# A nanobody against Falsibacillus GTP cyclohydrolase

A histidine marks the binding site on this target, a GTP cyclohydrolase from Falsibacillus (the sequence may cover just one domain). It sits on a helix beside a patch of hydrophobic side chains and glycines, most of them on the neighboring strands. The binder is a 123-residue nanobody. Every structure and binding outcome here is a computed prediction, and none has been measured in the lab.

Target sequence: MLIVDLDFKHPNQEMEQIHEQHLKFLKKYYENKTFMTSGPKLSANGGIIVAGNISRARLEEILKEDPYYQNGFMEFRIIEFSSTLVSSDIGVFFQEEIV

Starting nanobody: QVQLVESGGGLVQAGGSLRLSCAASGALSKFQIMTWFRQAPGKEREFVAAVVKILDSTTYLPSVKGRFTISRDNAKNTVYLQMSSLKPEDTAVYYCGGLKFPWSNPERDVDYWGQGTQVTVSS

Predicted complex (target, then binder):
Amino acid sequence: MLIVDLDFKHPNQEMEQIHEQHLKFLKKYYENKTFMTSGPKLSANGGIIVAGNISRARLEEILKEDPYYQNGFMEFRIIEFSSTLVSSDIGVFFQEEIV
Amino acid sequence: QVQLVESGGGLVQAGGSLRLSCAASGALSKFQIMTWFRQAPGKEREFVAAVVKILDSTTYLPSVKGRFTISRDNAKNTVYLQMSSLKPEDTAVYYCGGLKFPWSNPERDVDYWGQGTQVTVSS
Repeated sequence: MLIVDLDFKHPNQEMEQIHEQHLKFLKKYYENKTFMTSGPKLSANGGIIVAGNISRARLEEILKEDPYYQNGFMEFRIIEFSSTLVSSDIGVFFQEEIV
Repeated sequence: QVQLVESGGGLVQAGGSLRLSCAASGALSKFQIMTWFRQAPGKEREFVAAVVKILDSTTYLPSVKGRFTISRDNAKNTVYLQMSSLKPEDTAVYYCGGLKFPWSNPERDVDYWGQGTQVTVSS
């Protein structure tokens, strides 16, 4: 399992079109199930992406496709962990790509 | 400059329903997140619901989940809050909010506020 810790510069009006391009980037990787969930941090600036079924190296390549990264608006770091304990009800999220 | 204008508030009996509307004077498409908040007399403004533009993802205050539905109609430049199974505790002024940054915290980082519409739920 991979956790992406995002840090953003302050948004401004010039970024309106980049926001739309960023959401298209996110949609692409939700549709192919690389991204499992994402959202803003509630107690700090920034965001989190949860990703699975992917190597750290491939995820770094994917994150560098993000228009936010390419325009210098976003930085990221990747935290890797092993999913050794999983709830029985959410196990389907880790098994969708096995076949 | 964008203005948000709420409507559809009123007096309703407990168990009843209301649909709130929020009309944007500019293009609703510039907002990446739309929200509803409420404020009861003597209380802080409270997050109720949010909808994210591109995935139509929604988030709700736990006490309204299953009773309220937020939706967005970009063609009509309007956001709705469908409220059902209303309780006296839902009595408040309801505010529409808009956020331009897709990673904004919808509970904290609202960029544009409407003026509010009163909802009163009688027992």

Numbering runs sequentially along each chain, with no antibody scheme applied. In the starting model, the nanobody's CDR2 lies along the target helix that carries Glu20, Leu23, Lys27 and Tyr30. CDR3 reaches past the target's His19 and His22 to the strands, and its Asn105 hydrogen-bonds to the backbone of the target's Leu42. Each trial makes one or more swaps in the current lead, the best design so far.

## Trial 1: F101L

The binder's Phe101, in CDR3, rests against the target's Phe8, Pro11, His19 and Tyr68. F101L is predicted to hurt binding. The leucine only grazes the target's Glu16 and His19, so the likely cost is the lost packing among the aromatic rings. The starting design remains the current lead.

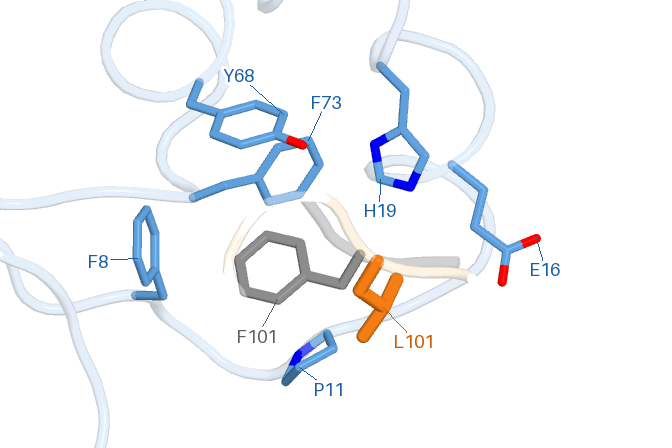
F101L near the target's Phe8, Pro11, His19 and Tyr68, with the old side chain in gray, the new one in orange and target residues in blue. Each close-up shows one of several predicted models, with close polar atoms joined by dashes; the text follows the consensus of the predictions, so the two can differ.

## Trial 2: L55A/F101L

This trial repeats the swap at Phe101 and shortens Leu55, a CDR2 residue that leans on the target's Lys27 and Tyr30. Applied to the current lead, the pair strongly disfavors predicted binding and is dropped. The model cannot place the nanobody reliably. F101L alone costs less, which suggests that losing Leu55's hydrophobic contact adds to the damage.

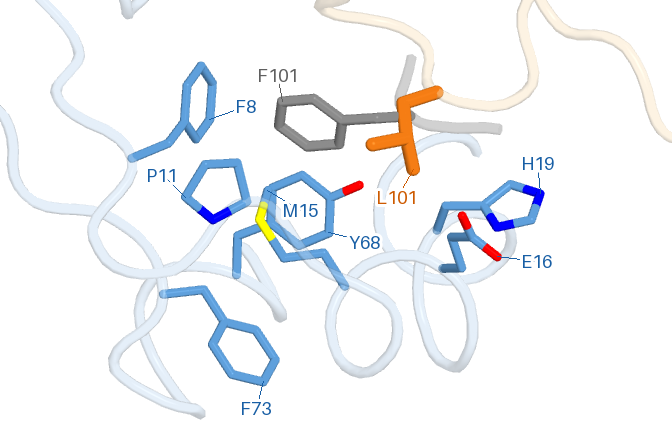
The F101L swap of this pair, with the target's Phe8, Pro11, His19 and Tyr68.

## Trial 3: W103L

The binder's Trp103, in CDR3, nestles among the target's Leu6, Phe8, Leu26, Ser38, Gly39, Gly47 and Ile49, and both touches and hydrogen-bonds to His22. W103L greatly weakens modelled binding and is set aside. No dependable pose emerges. Leucine keeps the hydrophobic character, but probably cannot fill a pocket that takes a broad, flat indole, and its side chain cannot form the hydrogen bond.

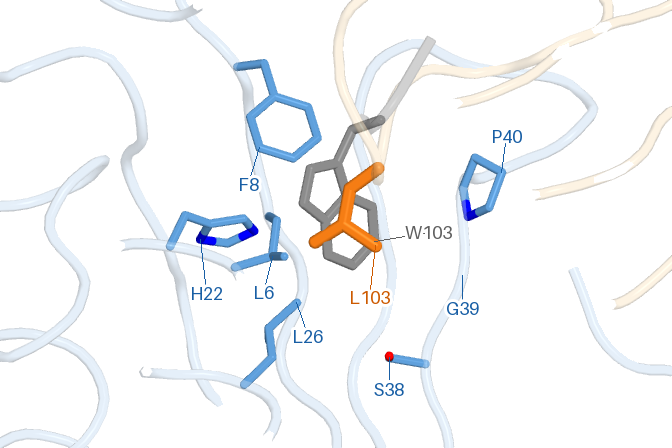
W103L among the target's Leu6, Phe8, His22, Leu26 and Gly39.

## Trial 4: K100L/W103N

The binder's Lys100, also in CDR3, just brushes the target's His19, while Trp103 occupies the pocket by His22. With K100L/W103N, predicted binding goes down sharply, and neither swap is kept. The placement is again too uncertain to read contacts from. A small amide in a hydrophobic pocket is the likelier cause, though this trial cannot separate the two swaps.

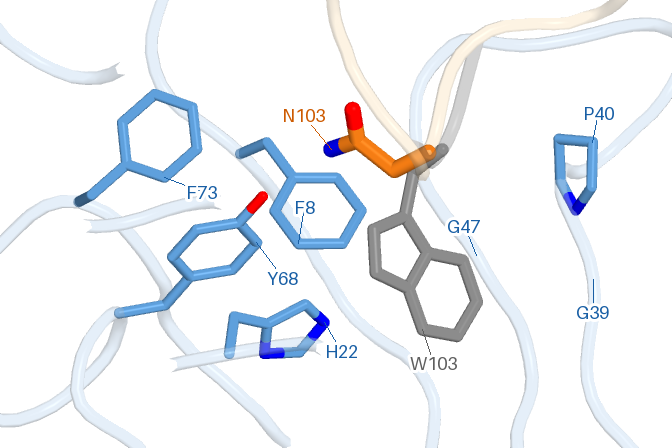
W103N, with the variant laid onto the earlier design's pose, near the target's Phe8, His22, Gly39 and Gly47.

## Trial 5: F101V

Valine replaces the binder's Phe101 and its contacts with the target's Phe8, Pro11, His19 and Tyr68. The prediction places F101V about level with the current lead, which stays as it is. The valine settles against a different stretch of the target: Pro11, Asn12 and Gln13. That packing may offset what is lost, so an aromatic ring here does not appear essential.

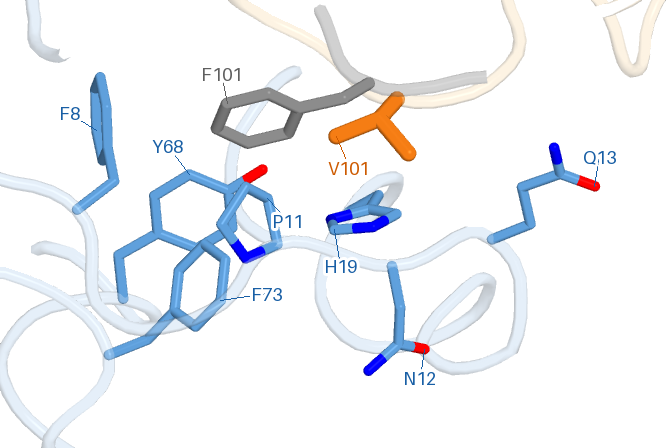
F101V with the target's Phe8, Pro11, Asn12, Gln13 and Tyr68.

## Trial 6: F101H

F101H puts a smaller, polar ring in place of the phenyl that meets the target's Phe8, Pro11, His19 and Tyr68. In this binder, it reduces expected binding and is not retained. The histidine touches the target's Pro11, Met15 and His19 but no longer Phe8 or Tyr68. Its polarity may suit these largely nonpolar surroundings poorly, although the contacts do not fully explain why valine is tolerated when histidine and leucine are not.

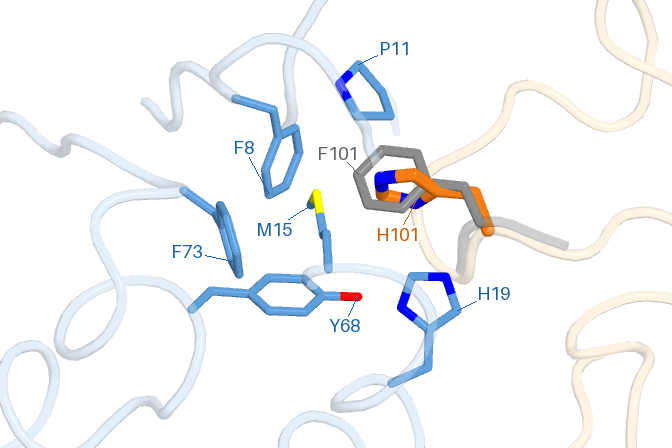
F101H beside the target's Phe8, Pro11, Met15, His19 and Tyr68.

## Trial 7: P102T

Next along CDR3, the binder's Pro102 sits against the target's His19 and Leu23. P102T makes little difference to predicted binding, and the current lead keeps its proline. Threonine holds on to Leu23 but not His19, while the binder's Phe101 loses its packing with His19 and Trp103 its packing with His22. The loop seems able to manage without proline's rigid ring.

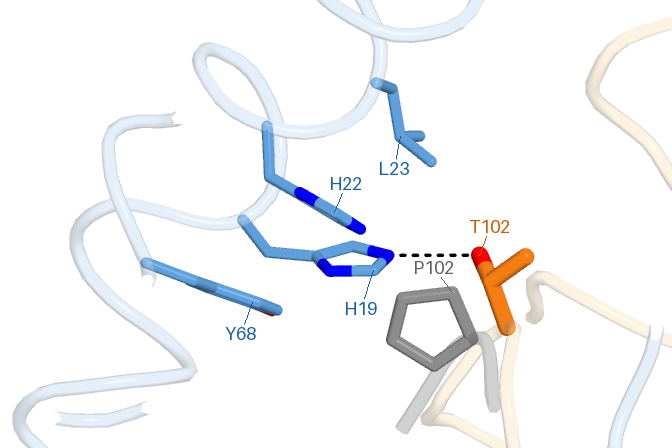
P102T with the target's His19, His22, Leu23 and Tyr68.

## Trial 8: K53R

In CDR2, the binder's Lys53 forms a salt bridge with the target's Glu20. Applied to the current lead, K53R is roughly neutral for computed binding and is not adopted. Arginine keeps the salt bridge and adds a contact with the target's Leu23. Either positive side chain appears to serve.

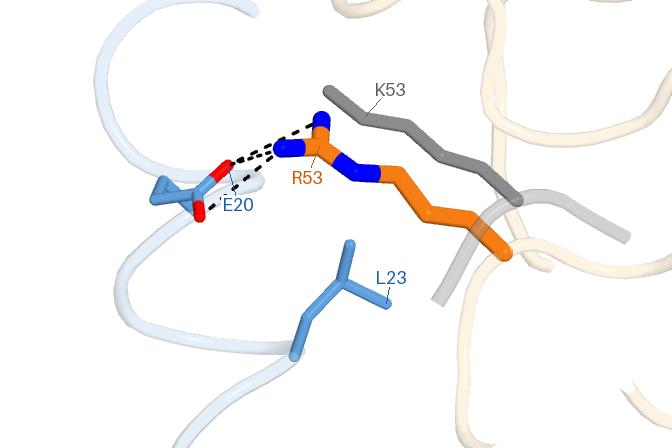
K53R next to the target's Glu20 and Leu23.

## Trial 9: K100R/W103Q

These swaps change the binder's Lys100, which lightly touches the target's His19, and Trp103, which fills the pocket and bonds to His22. K100R/W103Q weakens predicted binding severely, so the current lead stands. The model finds no convincing arrangement for the complex. Since arginine preserves the charge at position 100, suspicion falls mainly on the glutamine, which can hydrogen-bond but lacks the indole's nonpolar surface.

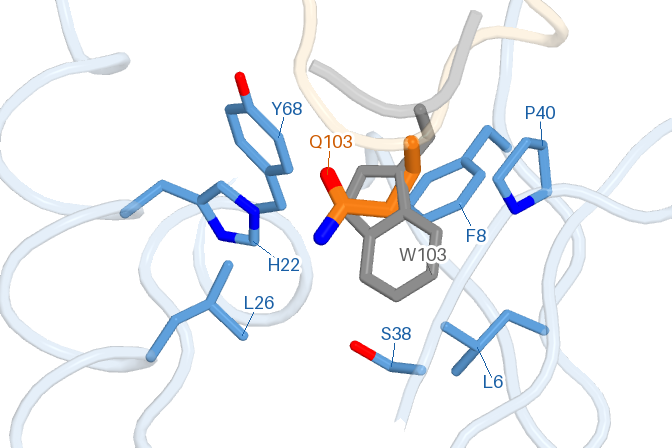
W103Q with the target's Leu6, Phe8, His22, Leu26 and Ser38.

## Trial 10: E107A

The binder's Glu107 lies in CDR3 and has no lasting contact with the target. With E107A, predicted binding goes up, and this design becomes the current lead. Alanine stays clear of the target too, but new contacts appear elsewhere: the binder's Gln32 meets the target's Leu23, and Ile54 meets Glu20 and Lys24. The effect is presumably indirect, perhaps through the loop's shape or the removal of a negative charge.

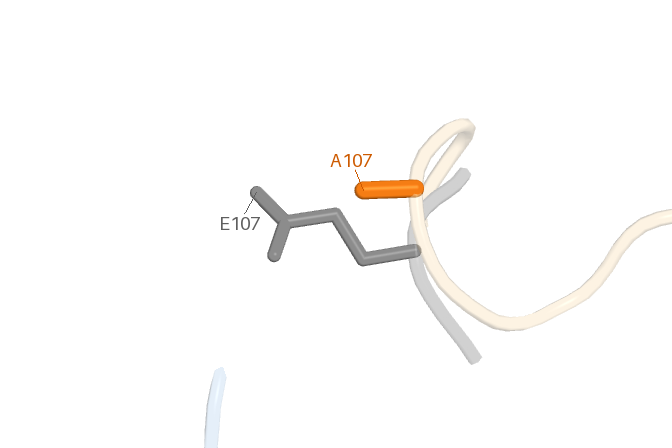
E107A, with no target residue close enough to be drawn.

## Trial 11: F101W/P102I

In the current lead, the binder's Phe101 contacts the target's Phe8, His19, Tyr68 and Phe73, and Pro102 contacts His19 and Leu23. The prediction places F101W/P102I above the current lead, and both swaps carry forward alongside E107A.

Trp101 lies against Phe8 and His19 and hydrogen-bonds to Tyr68. Ile102 covers His19, Leu23 and now Leu26, and forms a backbone hydrogen bond to His19, plausibly through the amide NH that proline lacks. In CDR2, Leu55 gains contact with the target's Tyr30, while Lys53 loses its salt bridge and Ile54 leaves Glu20 and Lys24. The added packing and hydrogen bonds likely outweigh those losses, but neither swap can be credited alone.

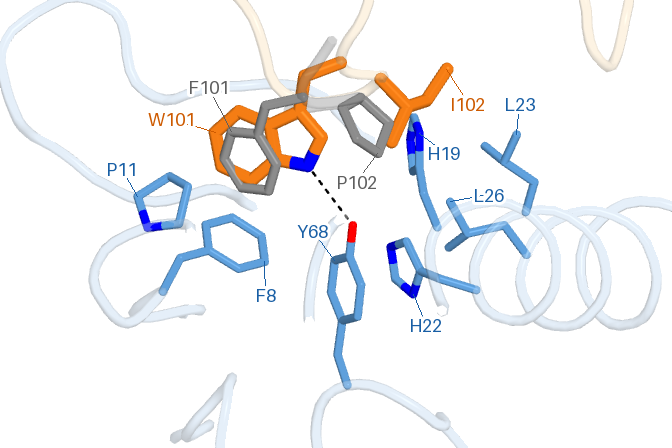
F101W/P102I with the target's Phe8, His19, Leu23, Leu26 and Tyr68.

## Trial 12: I102Y

Tyrosine replaces the binder's Ile102, which spans the target's His19, Leu23 and Leu26 and bonds to His19 through its backbone. In this binder, I102Y reduces modelled binding, so isoleucine stays.

Tyr102 keeps both leucines and hydrogen-bonds to the side chain and backbone of the target's Ser38, but lets go of His19. The binder's Lys53 regains its salt bridge, Leu55 reaches Lys27 and Trp103 presses closer to His22. However, Gln32 loses the target's His19, Trp103 loses Leu26, and Arg108 loses a hydrogen bond to the Leu42 backbone. The bulky ring may shift the interface by more than its new bonds repay.

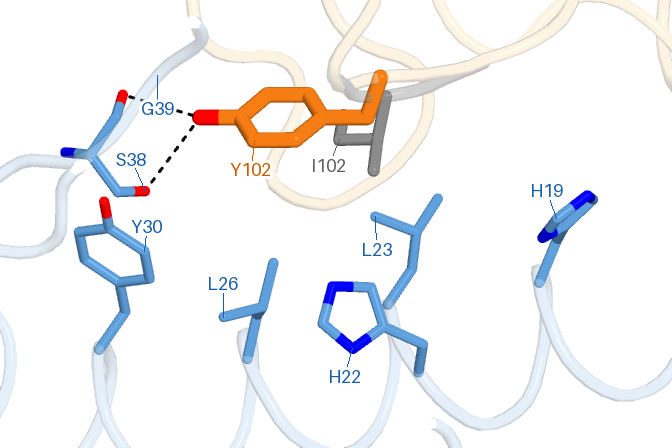
I102Y among the target's His19, Leu23, Leu26 and Ser38.

## Trial 13: W103N

This time asparagine is the only swap, replacing the Trp103 that bonds to the target's His22 and contacts Leu6, Phe8, Leu26 and the strand residues around them. W103N is predicted to hurt binding badly and is discarded. Asn103 touches only Phe8. The binder's Trp101 also shifts toward the target's Glu16, giving up Phe8 and its bond to Tyr68. The indole at 103 thus seems both to fill the pocket and to hold its neighbor in position.

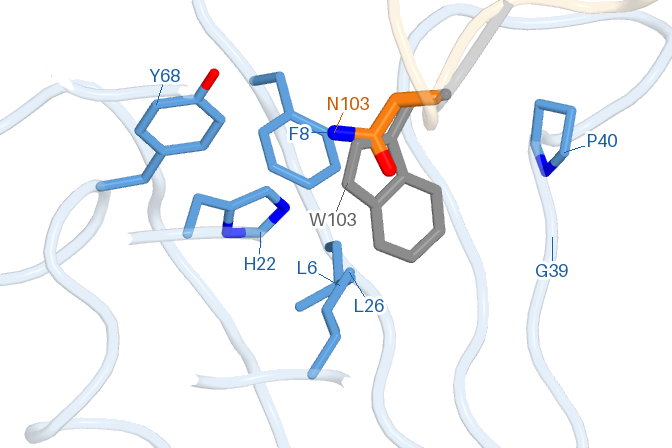
W103N with the target's Leu6, Phe8, His22, Leu26 and Tyr68.

## Trial 14: L55I

The binder's Leu55 now rests on the target's Tyr30 alone. Applied to the current lead, L55I leaves expected binding about the same, and leucine is retained. Isoleucine makes the same contact, suggesting that the tyrosine accepts either branching pattern in a hydrophobic side chain of this size.

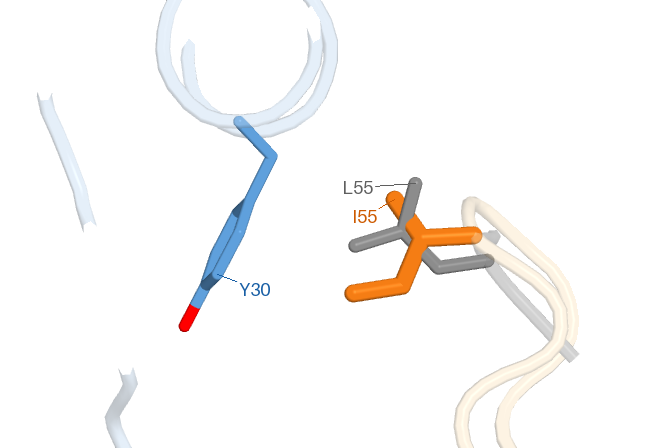
L55I beside the target's Tyr30.

## Trial 15: I54P/L55G

In CDR2, the binder's Ile54 lies against the target's Leu23 and Leu26, with Leu55 against Tyr30. I54P/L55G greatly weakens computed binding and goes no further.

Neither new residue keeps a stable contact. The binder's Gln32 also loses the target's Leu23, and Ile102 loses Leu26 and its backbone bond to His19. CDR3 makes some gains, with Lys100 pairing with Glu16, Trp103 packing against His22 and Asn105 bonding to the Leu42 backbone, but they do not compensate. Lost hydrophobic cover and an altered loop backbone are both plausible causes.

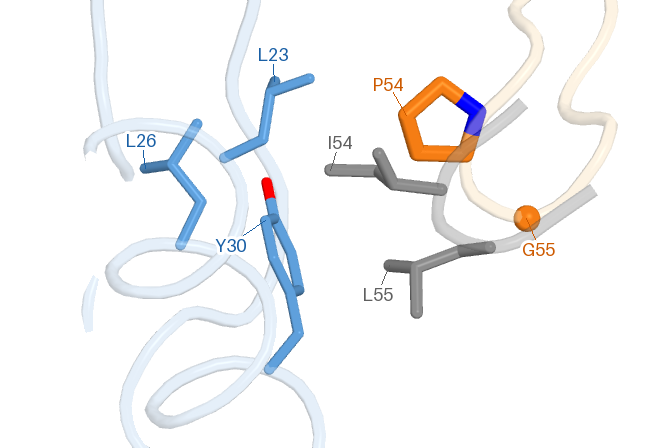
I54P/L55G with the target's Leu23, Leu26 and Tyr30.

## Trial 16: L55E

L55E puts a negative charge where the binder's Leu55 meets the target's Tyr30. Predicted binding falls steeply, and the current lead is unchanged. Glutamate only skims the tyrosine, and the binder's Ile102 loses the target's Leu26. A carboxylate probably prefers water to this aromatic surface, loosening the fit along the helix.

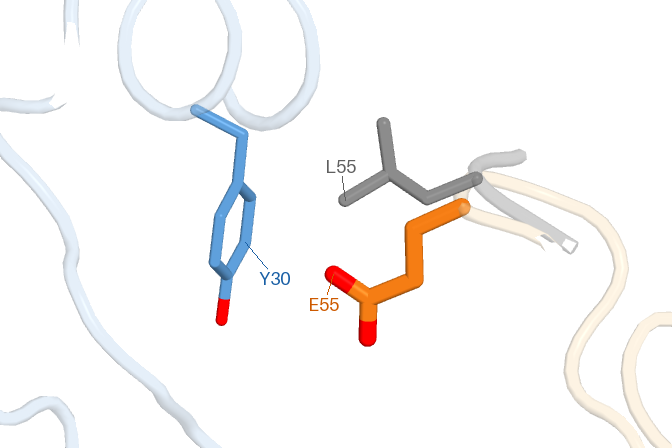
L55E beside the target's Tyr30.

## Trial 17: Q32D

The binder's Gln32, in CDR1, touches the target's His19 and Leu23. The prediction places Q32D above the current lead, and the swap is kept.

Asp32 retains both contacts and adds a hydrogen bond to His19. The binder's Lys53 recovers its salt bridge with Glu20 and also meets Leu23, while Trp101 and Ile102 release His19, including the backbone bond. The short carboxylate may be a better partner for the imidazole, and it may help position Lys53.

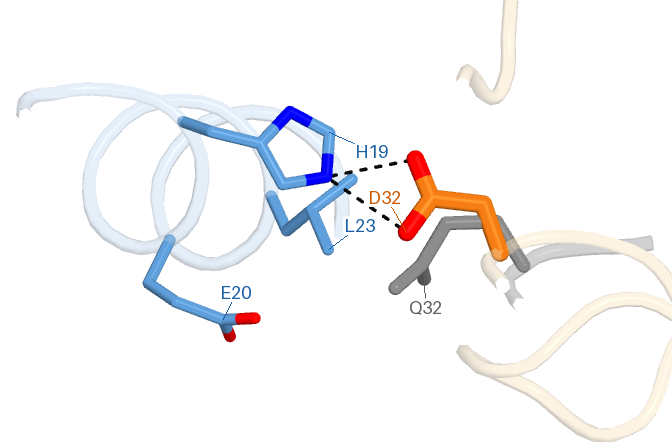
Q32D with the target's His19, Glu20 and Leu23.

## The final design

The best design overall is Q32D/F101W/P102I/E107A. Its predicted binding is far better than that of the starting nanobody, and its interface is modelled with confidence.

Final nanobody: QVQLVESGGGLVQAGGSLRLSCAASGALSKFDIMTWFRQAPGKEREFVAAVVKILDSTTYLPSVKGRFTISRDNAKNTVYLQMSSLKPEDTAVYYCGGLKWIWSNPARDVDYWGQGTQVTVSS

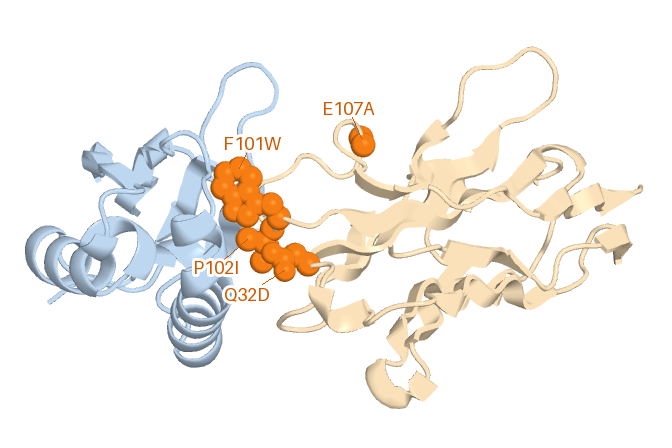
The whole final complex, with the target in pale blue, the binder in pale orange and the side chains that differ from the start as orange spheres.

## What this target wants from a binder

Above all, the predictions favor tryptophan at binder position 103, filling the pocket by the target's Leu6, Phe8, Leu26 and Ile49 and hydrogen-bonding to His22. Beside it, they favor Trp101 and Ile102 as a pair. In the final model, Trp101 meets the target's Phe8 and Met15 and bonds to Tyr68, while Ile102 covers Leu23 and Leu26.

Along the helix, the models favor leucine or isoleucine at binder position 55 against the target's Tyr30, with Ile54 alongside on Leu23 and Lys27. The preferred polar partners are aspartate at 32 for the target's His19 and a positive side chain at 53 for Glu20. The binder's Arg108, never varied, adds a hydrogen bond to the Leu42 backbone. Alanine is favored over glutamate at 107, despite making no lasting contact.

The predictions argue against smaller side chains at 103, leucine or histidine at 101, tyrosine at 102, and glutamate at 55, as well as stripping the hydrophobic side chains from CDR2.